# A nanobody against the active-site face of thioredoxin

The surface around thioredoxin's active-site cysteines posed a mixed chemical problem: exposed nonpolar side chains lay beside loops whose polar groups would give up water if covered. The target was a thioredoxin from Bacteria candidate phyla, and the binder was a 118-residue nanobody. All structures and binding outcomes described here came from computational prediction rather than measurement.

Target sequence: MILLTDENFKEEIQNSQKPMLVDFWSAHCLPCFMLFPVLEKLSEEYKDRALFAKLNIDESPNTARDYEIDRIPLVLLFKEGKLAGGFVGFQPEETVKEWLEKNLAQ

Starting nanobody: QVKLEESGGGLVQAGGSLRLSCAASGRTSSILGMGWFRQTPGKERELVAAINWGTGDSHYADSVKGRFTISRDNAKSTVYLQMNSLKPEDTAVYYCAALLGPLQEEYWGPGTQVTVSS

Residues were numbered sequentially along each chain, not by an antibody scheme. At the start, binder framework residues Phe37, Glu44, Arg45 and Leu47 together covered target His28, Leu30 and Phe33. In CDR2, Ala50 and His59 met target Phe33, with His59 also reaching Phe36 and Pro37. CDR3 spanned target Pro31, Met34, Gly89 and Phe90. Each candidate was made from and compared with the incumbent, the best design up to that point.

## The helix from target Leu30 to Pro37

The first candidate combined His59→Leu in CDR2 with Leu99→Asp in CDR3 and ranked worse. Leu59 kept target Phe33 but lost Phe36 and Pro37, while Asp99 kept target Pro31 and exchanged Met34 for Leu30. Binder Glu106 gained a hydrogen bond to the target backbone, but Gln104 let go of target Gly89 and Phe90. A carboxylate against nonpolar residues may have been costly, though either mutation could have been responsible.

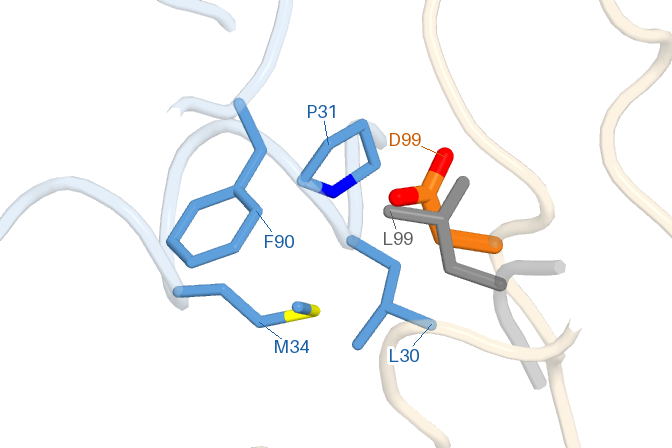
Leu99→Asp is shown with the old side chain gray, the new one orange, and target Leu30, Pro31, Met34 and Phe90 blue. Dashes in these pictures mark polar contacts in a single prediction; the description keeps to bonds found in a majority of the models.

Gly33→Ile in CDR1 brought a large predicted loss. The glycine had only grazed target Leu30 and Met34, whereas isoleucine pressed against both, along with Pro31 and Phe90. Binder Leu99 lost target Met34, and binder Glu106 lost target Pro31. The added bulk, although nonpolar like the patch it met, probably crowded CDR3.

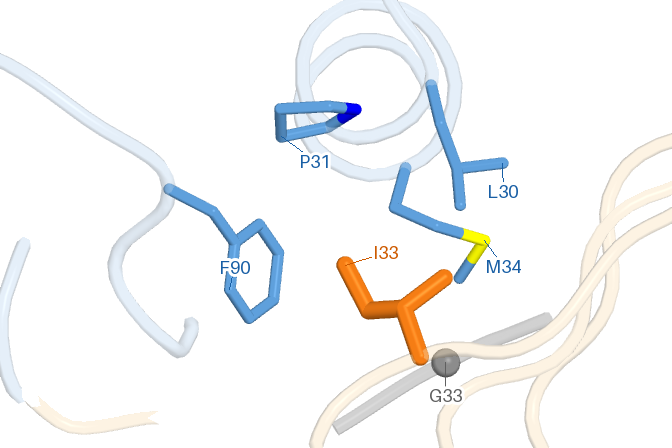
Gly33→Ile is shown beside target Leu30, Pro31, Met34 and Phe90.

Pairing Ile51→Thr in CDR2 with Ala97→Gln in CDR3 was inferior by the score. Position 51 lost a marginal contact with target Met34, while Gln97 engaged target Leu30 more fully than alanine had. Binder Leu47 also reached Leu30 and formed a backbone hydrogen bond with target Ala27, but CDR3 lost packing at target Pro31, Gly89 and Phe90. Gains at one end of the site apparently did not offset losses elsewhere.

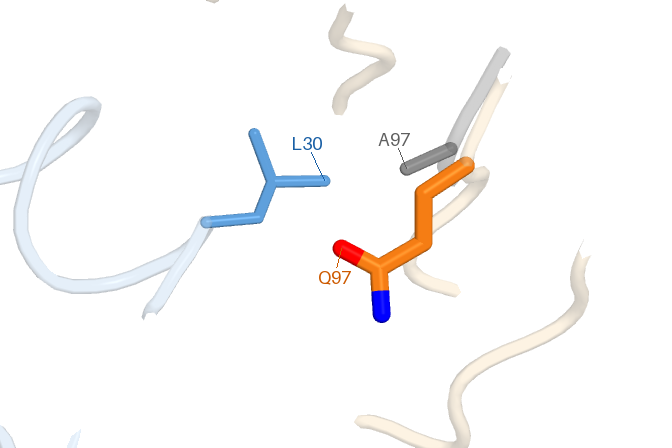
Ala97→Gln is shown next to target Leu30.

Gly35→Ala in CDR1 with Leu99→Val was predicted to be tolerated, ranking about level with the starting design, which remained the incumbent. Ala35 stayed at the fringe of target Leu30, and Val99 added Leu30 to leucine's contacts with target Pro31 and Met34. Binder Asn52 gained contacts with target Met34 and Phe90. Against this, binder Phe37 and Arg45 lost target His28, Glu106 lost target Pro31, and Asp57 approached the like-charged target Glu93. These changes may have cancelled out.

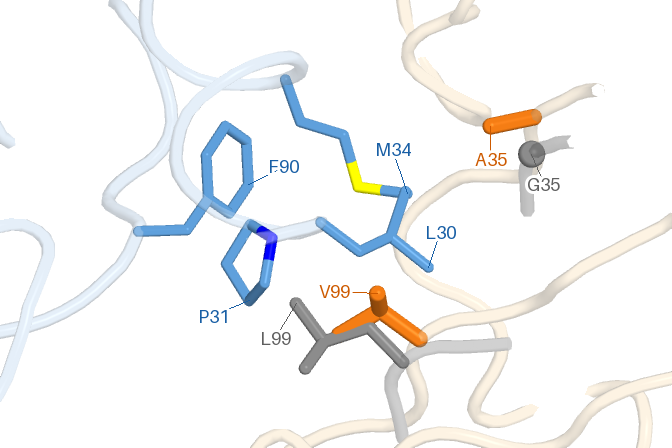
Leu99→Val and Gly35→Ala appear with target Leu30, Pro31, Met34 and Phe90.

Gly33→Asn with Ser58→Gly in CDR2 ranked far worse. Both original residues had made only glancing contact, and the candidate could not be placed reliably on the target. Its contacts therefore offered no explanation, although the result was consistent with limited room at binder position 33.

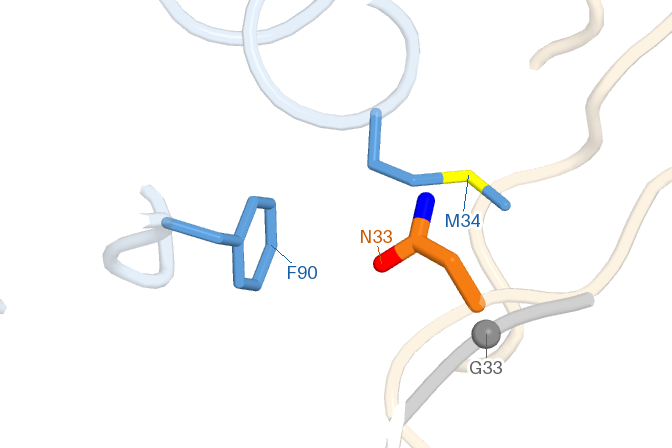
Gly33→Asn is shown near target Met34 and Phe90.

## CDR3 and the target backbone

Glu106→Gln in CDR3 gave a predicted gain and became the incumbent. Glutamate had rested against target Pro31. Glutamine instead lay against target Leu30 and hydrogen-bonded to the backbone of His28 and Leu30. An amide can donate hydrogen bonds to backbone carbonyls, which a carboxylate cannot, and it costs less to remove from water. Both properties plausibly contributed.

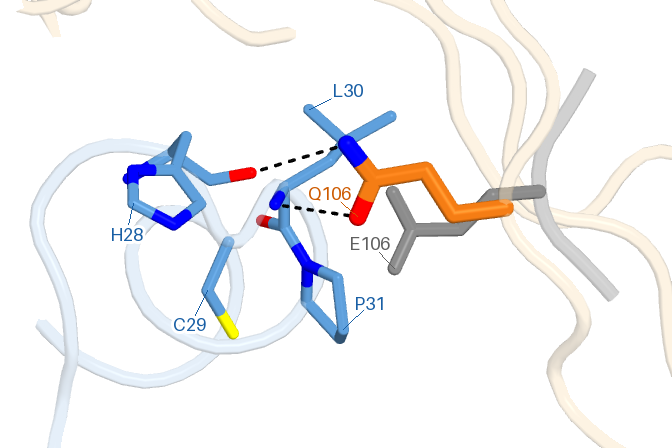
Glu106→Gln is shown with target His28, Cys29, Leu30 and Pro31.

Leu99→Arg was predicted to be severely damaging. Leucine had covered target Pro31 and Met34, and with arginine no dependable arrangement of the complex emerged. A long, charged side chain was probably ill suited to this nonpolar patch, in keeping with the earlier aspartate candidate.

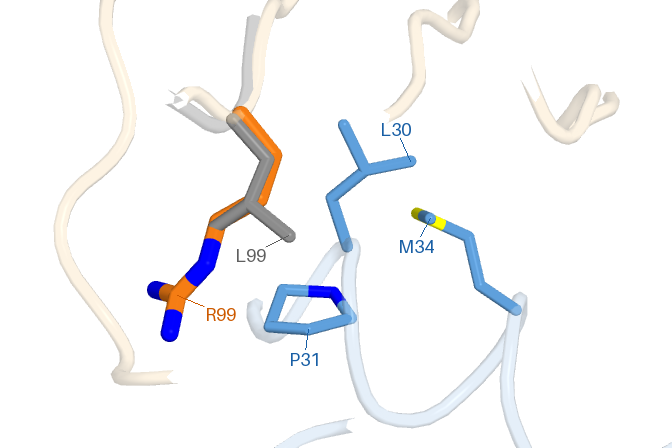
Leu99→Arg appears beside target Leu30, Pro31 and Met34.

Gln104→Gly in CDR3 was expected to hurt greatly. Glutamine had lain across target Gly89 and Phe90 and hydrogen-bonded to the Phe90 backbone, whereas glycine held no consistent contact. Nothing replaced this attachment, and the extra flexibility of glycine may also have loosened the loop.

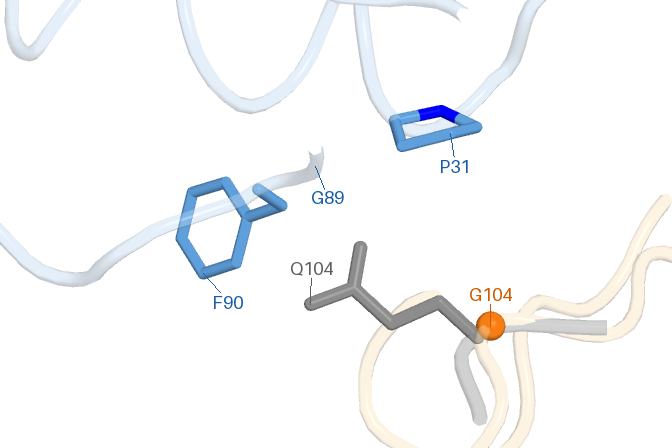
Gln104→Gly is shown with target Pro31, Gly89 and Phe90.

Leu99→Ser with Gln104→Ser was superior by the score, and both were carried forward alongside Gln106. Ser99 gave up leucine's packing and only brushed target Leu30 and Pro31. Ser104 left target Gly89 and Phe90 for Cys29 and Ile72, forming a main-chain hydrogen bond with Ile72. Binder Pro102 took over the vacated site and paired its backbone with that of target Phe90. The smaller side chains seemingly let CDR3 settle against both target loops, though neither mutation could be credited alone.

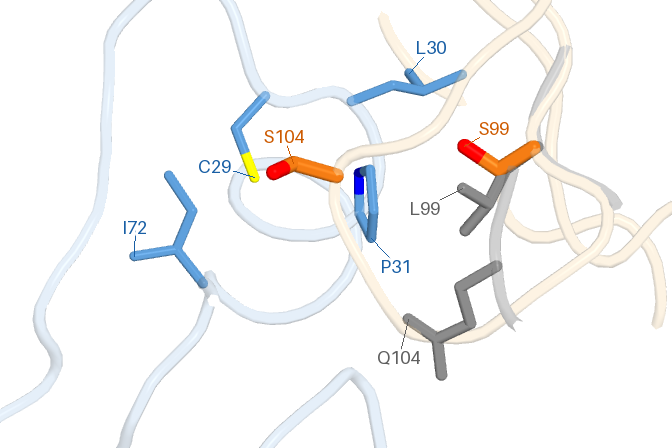
Gln104→Ser and Leu99→Ser are shown with target Cys29, Leu30, Pro31 and Ile72, the old binder overlaid on the new pose.

## The target loops at Ile72 and Phe90

Pro102→Phe in CDR3 ranked far worse than the new incumbent. Phenylalanine kept target Gly89 but lost both the packing and the backbone hydrogen bond with Phe90, while binder Ser99 gained contact with target Leu30. Proline restricts backbone geometry, and a bulky aromatic replacement may have disturbed the loop shape that presented this bond.

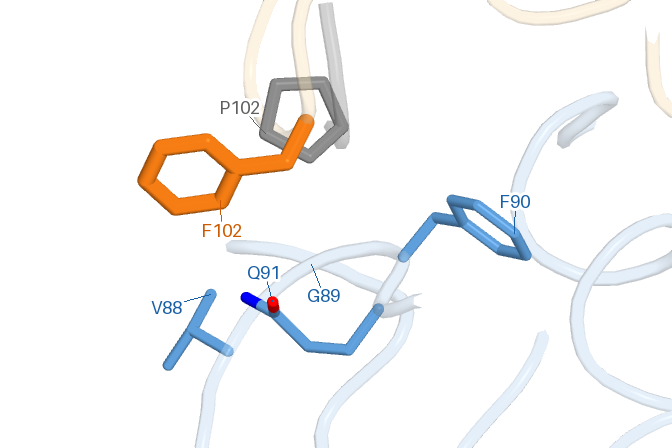
Pro102→Phe appears with target Val88, Gly89, Phe90 and Gln91.

Ser99→Thr with Leu103→Ser, both in CDR3, produced a predicted loss. Thr99 sat against target Leu30, Pro31 and Met34, and position 103 traded packing against target Arg71 for a hydrogen bond through its backbone. Binder Ser104 gained contacts with target Pro31 and Phe90. However, Pro102 lost target Gly89 and its bond to Phe90, and binder His59 lost target Phe36. Displacement of Pro102 was a plausible cause.

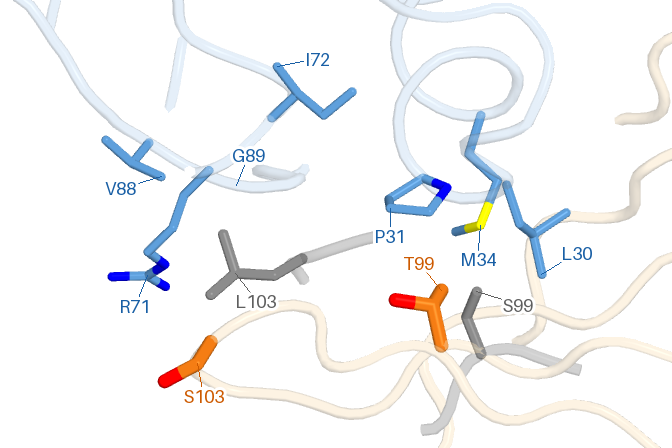
Ser99→Thr and Leu103→Ser are shown among target residues including Leu30, Pro31, Met34, Arg71 and Ile72.

Binder Met34→Ser in CDR1 with Pro102→Arg ranked about the same, and neither was retained. Binder position 34 remained peripheral to target Leu30, and Ala50 gained contact with target Phe33. Arg102 preserved proline's packing and backbone pairing and added a hydrogen bond to the target Phe90 backbone, which may have compensated for the lost rigidity.

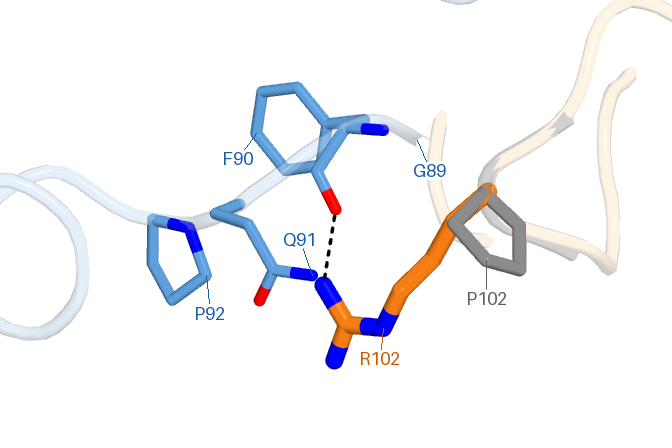
Pro102→Arg is shown beside target Gly89, Phe90, Gln91 and Pro92.

## The surface between target Leu30 and Phe90

Gly35→Arg in CDR1 was far inferior by the score. Glycine had scarcely reached target Leu30, and the arginine candidate yielded no trustworthy placement. Since alanine had been tolerated here in an earlier pair, the position may have had room for a methyl group but not for a long, charged side chain.

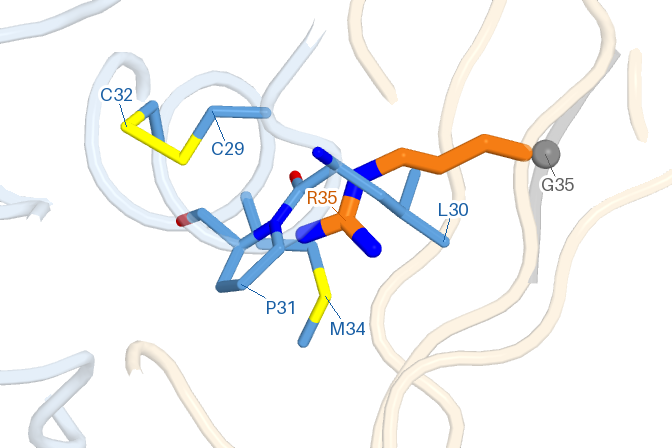
Gly35→Arg is overlaid on the earlier design's pose, with target Cys29, Leu30, Pro31, Cys32 and Met34.

Gly33→Tyr with Ser58→Leu was predicted to be highly damaging. Like isoleucine before it, tyrosine spread over target Leu30, Pro31, Met34 and Phe90, while position 58 lost its faint contact with target Pro37. Binder Gln106 gained target Cys29, but binder Phe37 and His59 lost target Phe33 and Phe36, respectively. Bulk at binder position 33 again seemed to disturb other contacts, although Leu58 could have contributed.

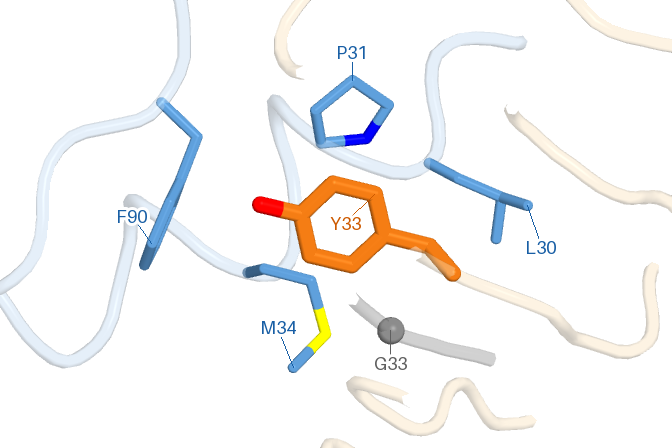
Gly33→Tyr appears with target Leu30, Pro31, Met34 and Phe90.

Pro102→Leu ranked worse. Leucine retained the packing against target Gly89 and Phe90 as well as the backbone hydrogen bond, and binder Ser99 gained target Leu30. The contacts thus did not explain the result, which may have reflected the loss of proline's constraint on the loop.

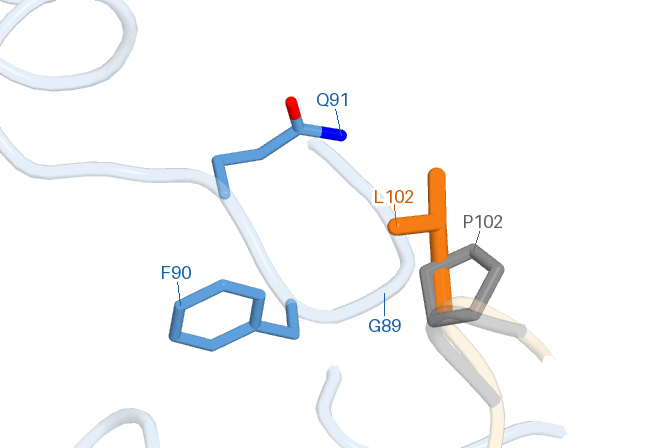
Pro102→Leu is shown near target Gly89, Phe90 and Gln91.

Leu32→Met in CDR1 with Asn52→Lys in CDR2 led to a large predicted loss. The original residues had only skirted the target, whereas both replacements leaned on target Phe90. No established contact disappeared, leaving the cause unclear. Crowding near Phe90 and partial burial of the lysine charge were both possible.

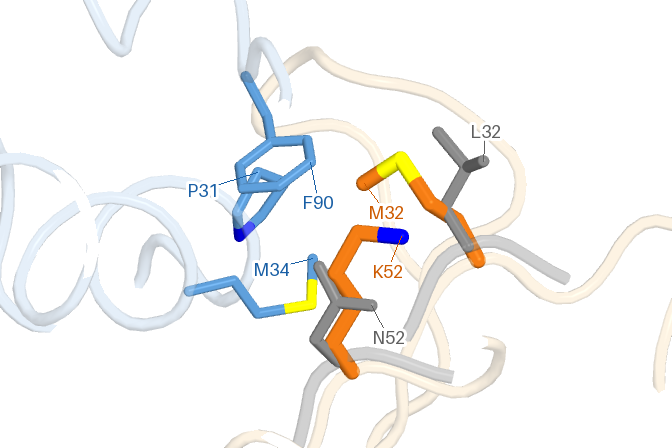
Leu32→Met and Asn52→Lys are shown with target Pro31, Met34 and Phe90.

Ser99→Leu with Gln106→Glu, which restored two starting residues, was expected to hurt substantially. Leu99 covered target Leu30, Pro31 and Met34, but Glu106 lost glutamine's hydrogen bond to target His28 and its packing against Leu30. Binder Pro102 lost target Gly89 and its bond to Phe90. In the framework, Leu47 gained a backbone bond with target Ala27, while Phe37 lost target Phe33. Ser104 without the other retained mutations appeared insufficient to hold the CDR3 arrangement.

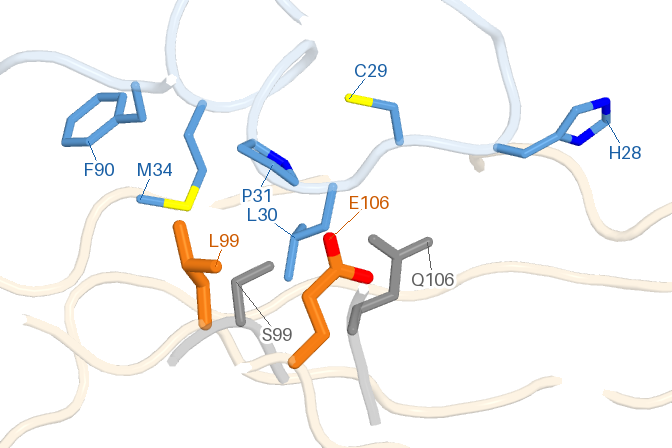
Ser99→Leu and Gln106→Glu appear with target His28, Cys29, Leu30, Pro31, Met34 and Phe90.

## The interface as a whole

The best design carried Leu99→Ser, Gln104→Ser and Glu106→Gln. It ranked better than the starting nanobody, and its interface was predicted with confidence.

Final nanobody: QVKLEESGGGLVQAGGSLRLSCAASGRTSSILGMGWFRQTPGKERELVAAINWGTGDSHYADSVKGRFTISRDNAKSTVYLQMNSLKPEDTAVYYCAASLGPLSEQYWGPGTQVTVSS

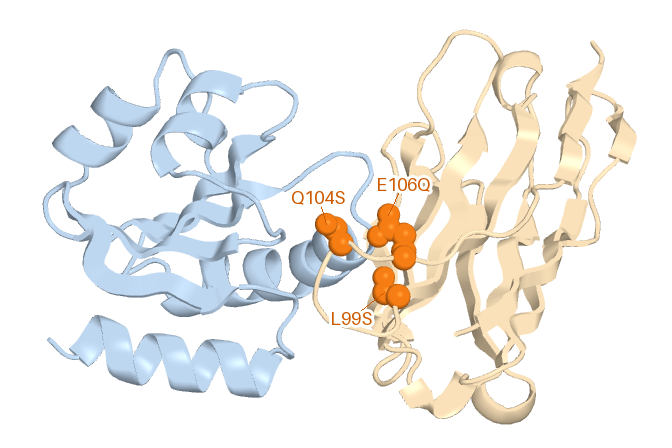
The whole final complex is shown with the target pale blue, the binder pale orange, and side chains that differ from the start as orange spheres.

The predictions favored a binder that covered the target's helix with nonpolar and aromatic groups and met its loops with hydrogen bonds to the backbone. Binder Phe37, Leu47 and His59 gathered around target Phe33, with Phe37 and Glu44 against target His28. In CDR3, a neutral amide was preferred to a carboxylate at position 106, where it bonded to the target His28 backbone. Serines at 99 and 104 were favored together, with Ser104 paired to target Ile72 and Leu103 lying against target Arg71. Proline at 102 supplied the backbone bond to target Phe90, and of its replacements only arginine, tested with another mutation, ranked comparably.

The predictions disfavored charge at binder position 99, glycine at 104, phenylalanine or leucine at 102, arginine at 35, and the pairing of Met32 with Lys52. Every candidate that replaced binder Gly33 ranked far worse. Added bulk against target Leu30, Pro31 and Met34 repeatedly made new contacts without a predicted gain, so the favored design kept positions 33, 35 and 99 small and preserved the hydrogen bonds between CDR3 and the target backbone.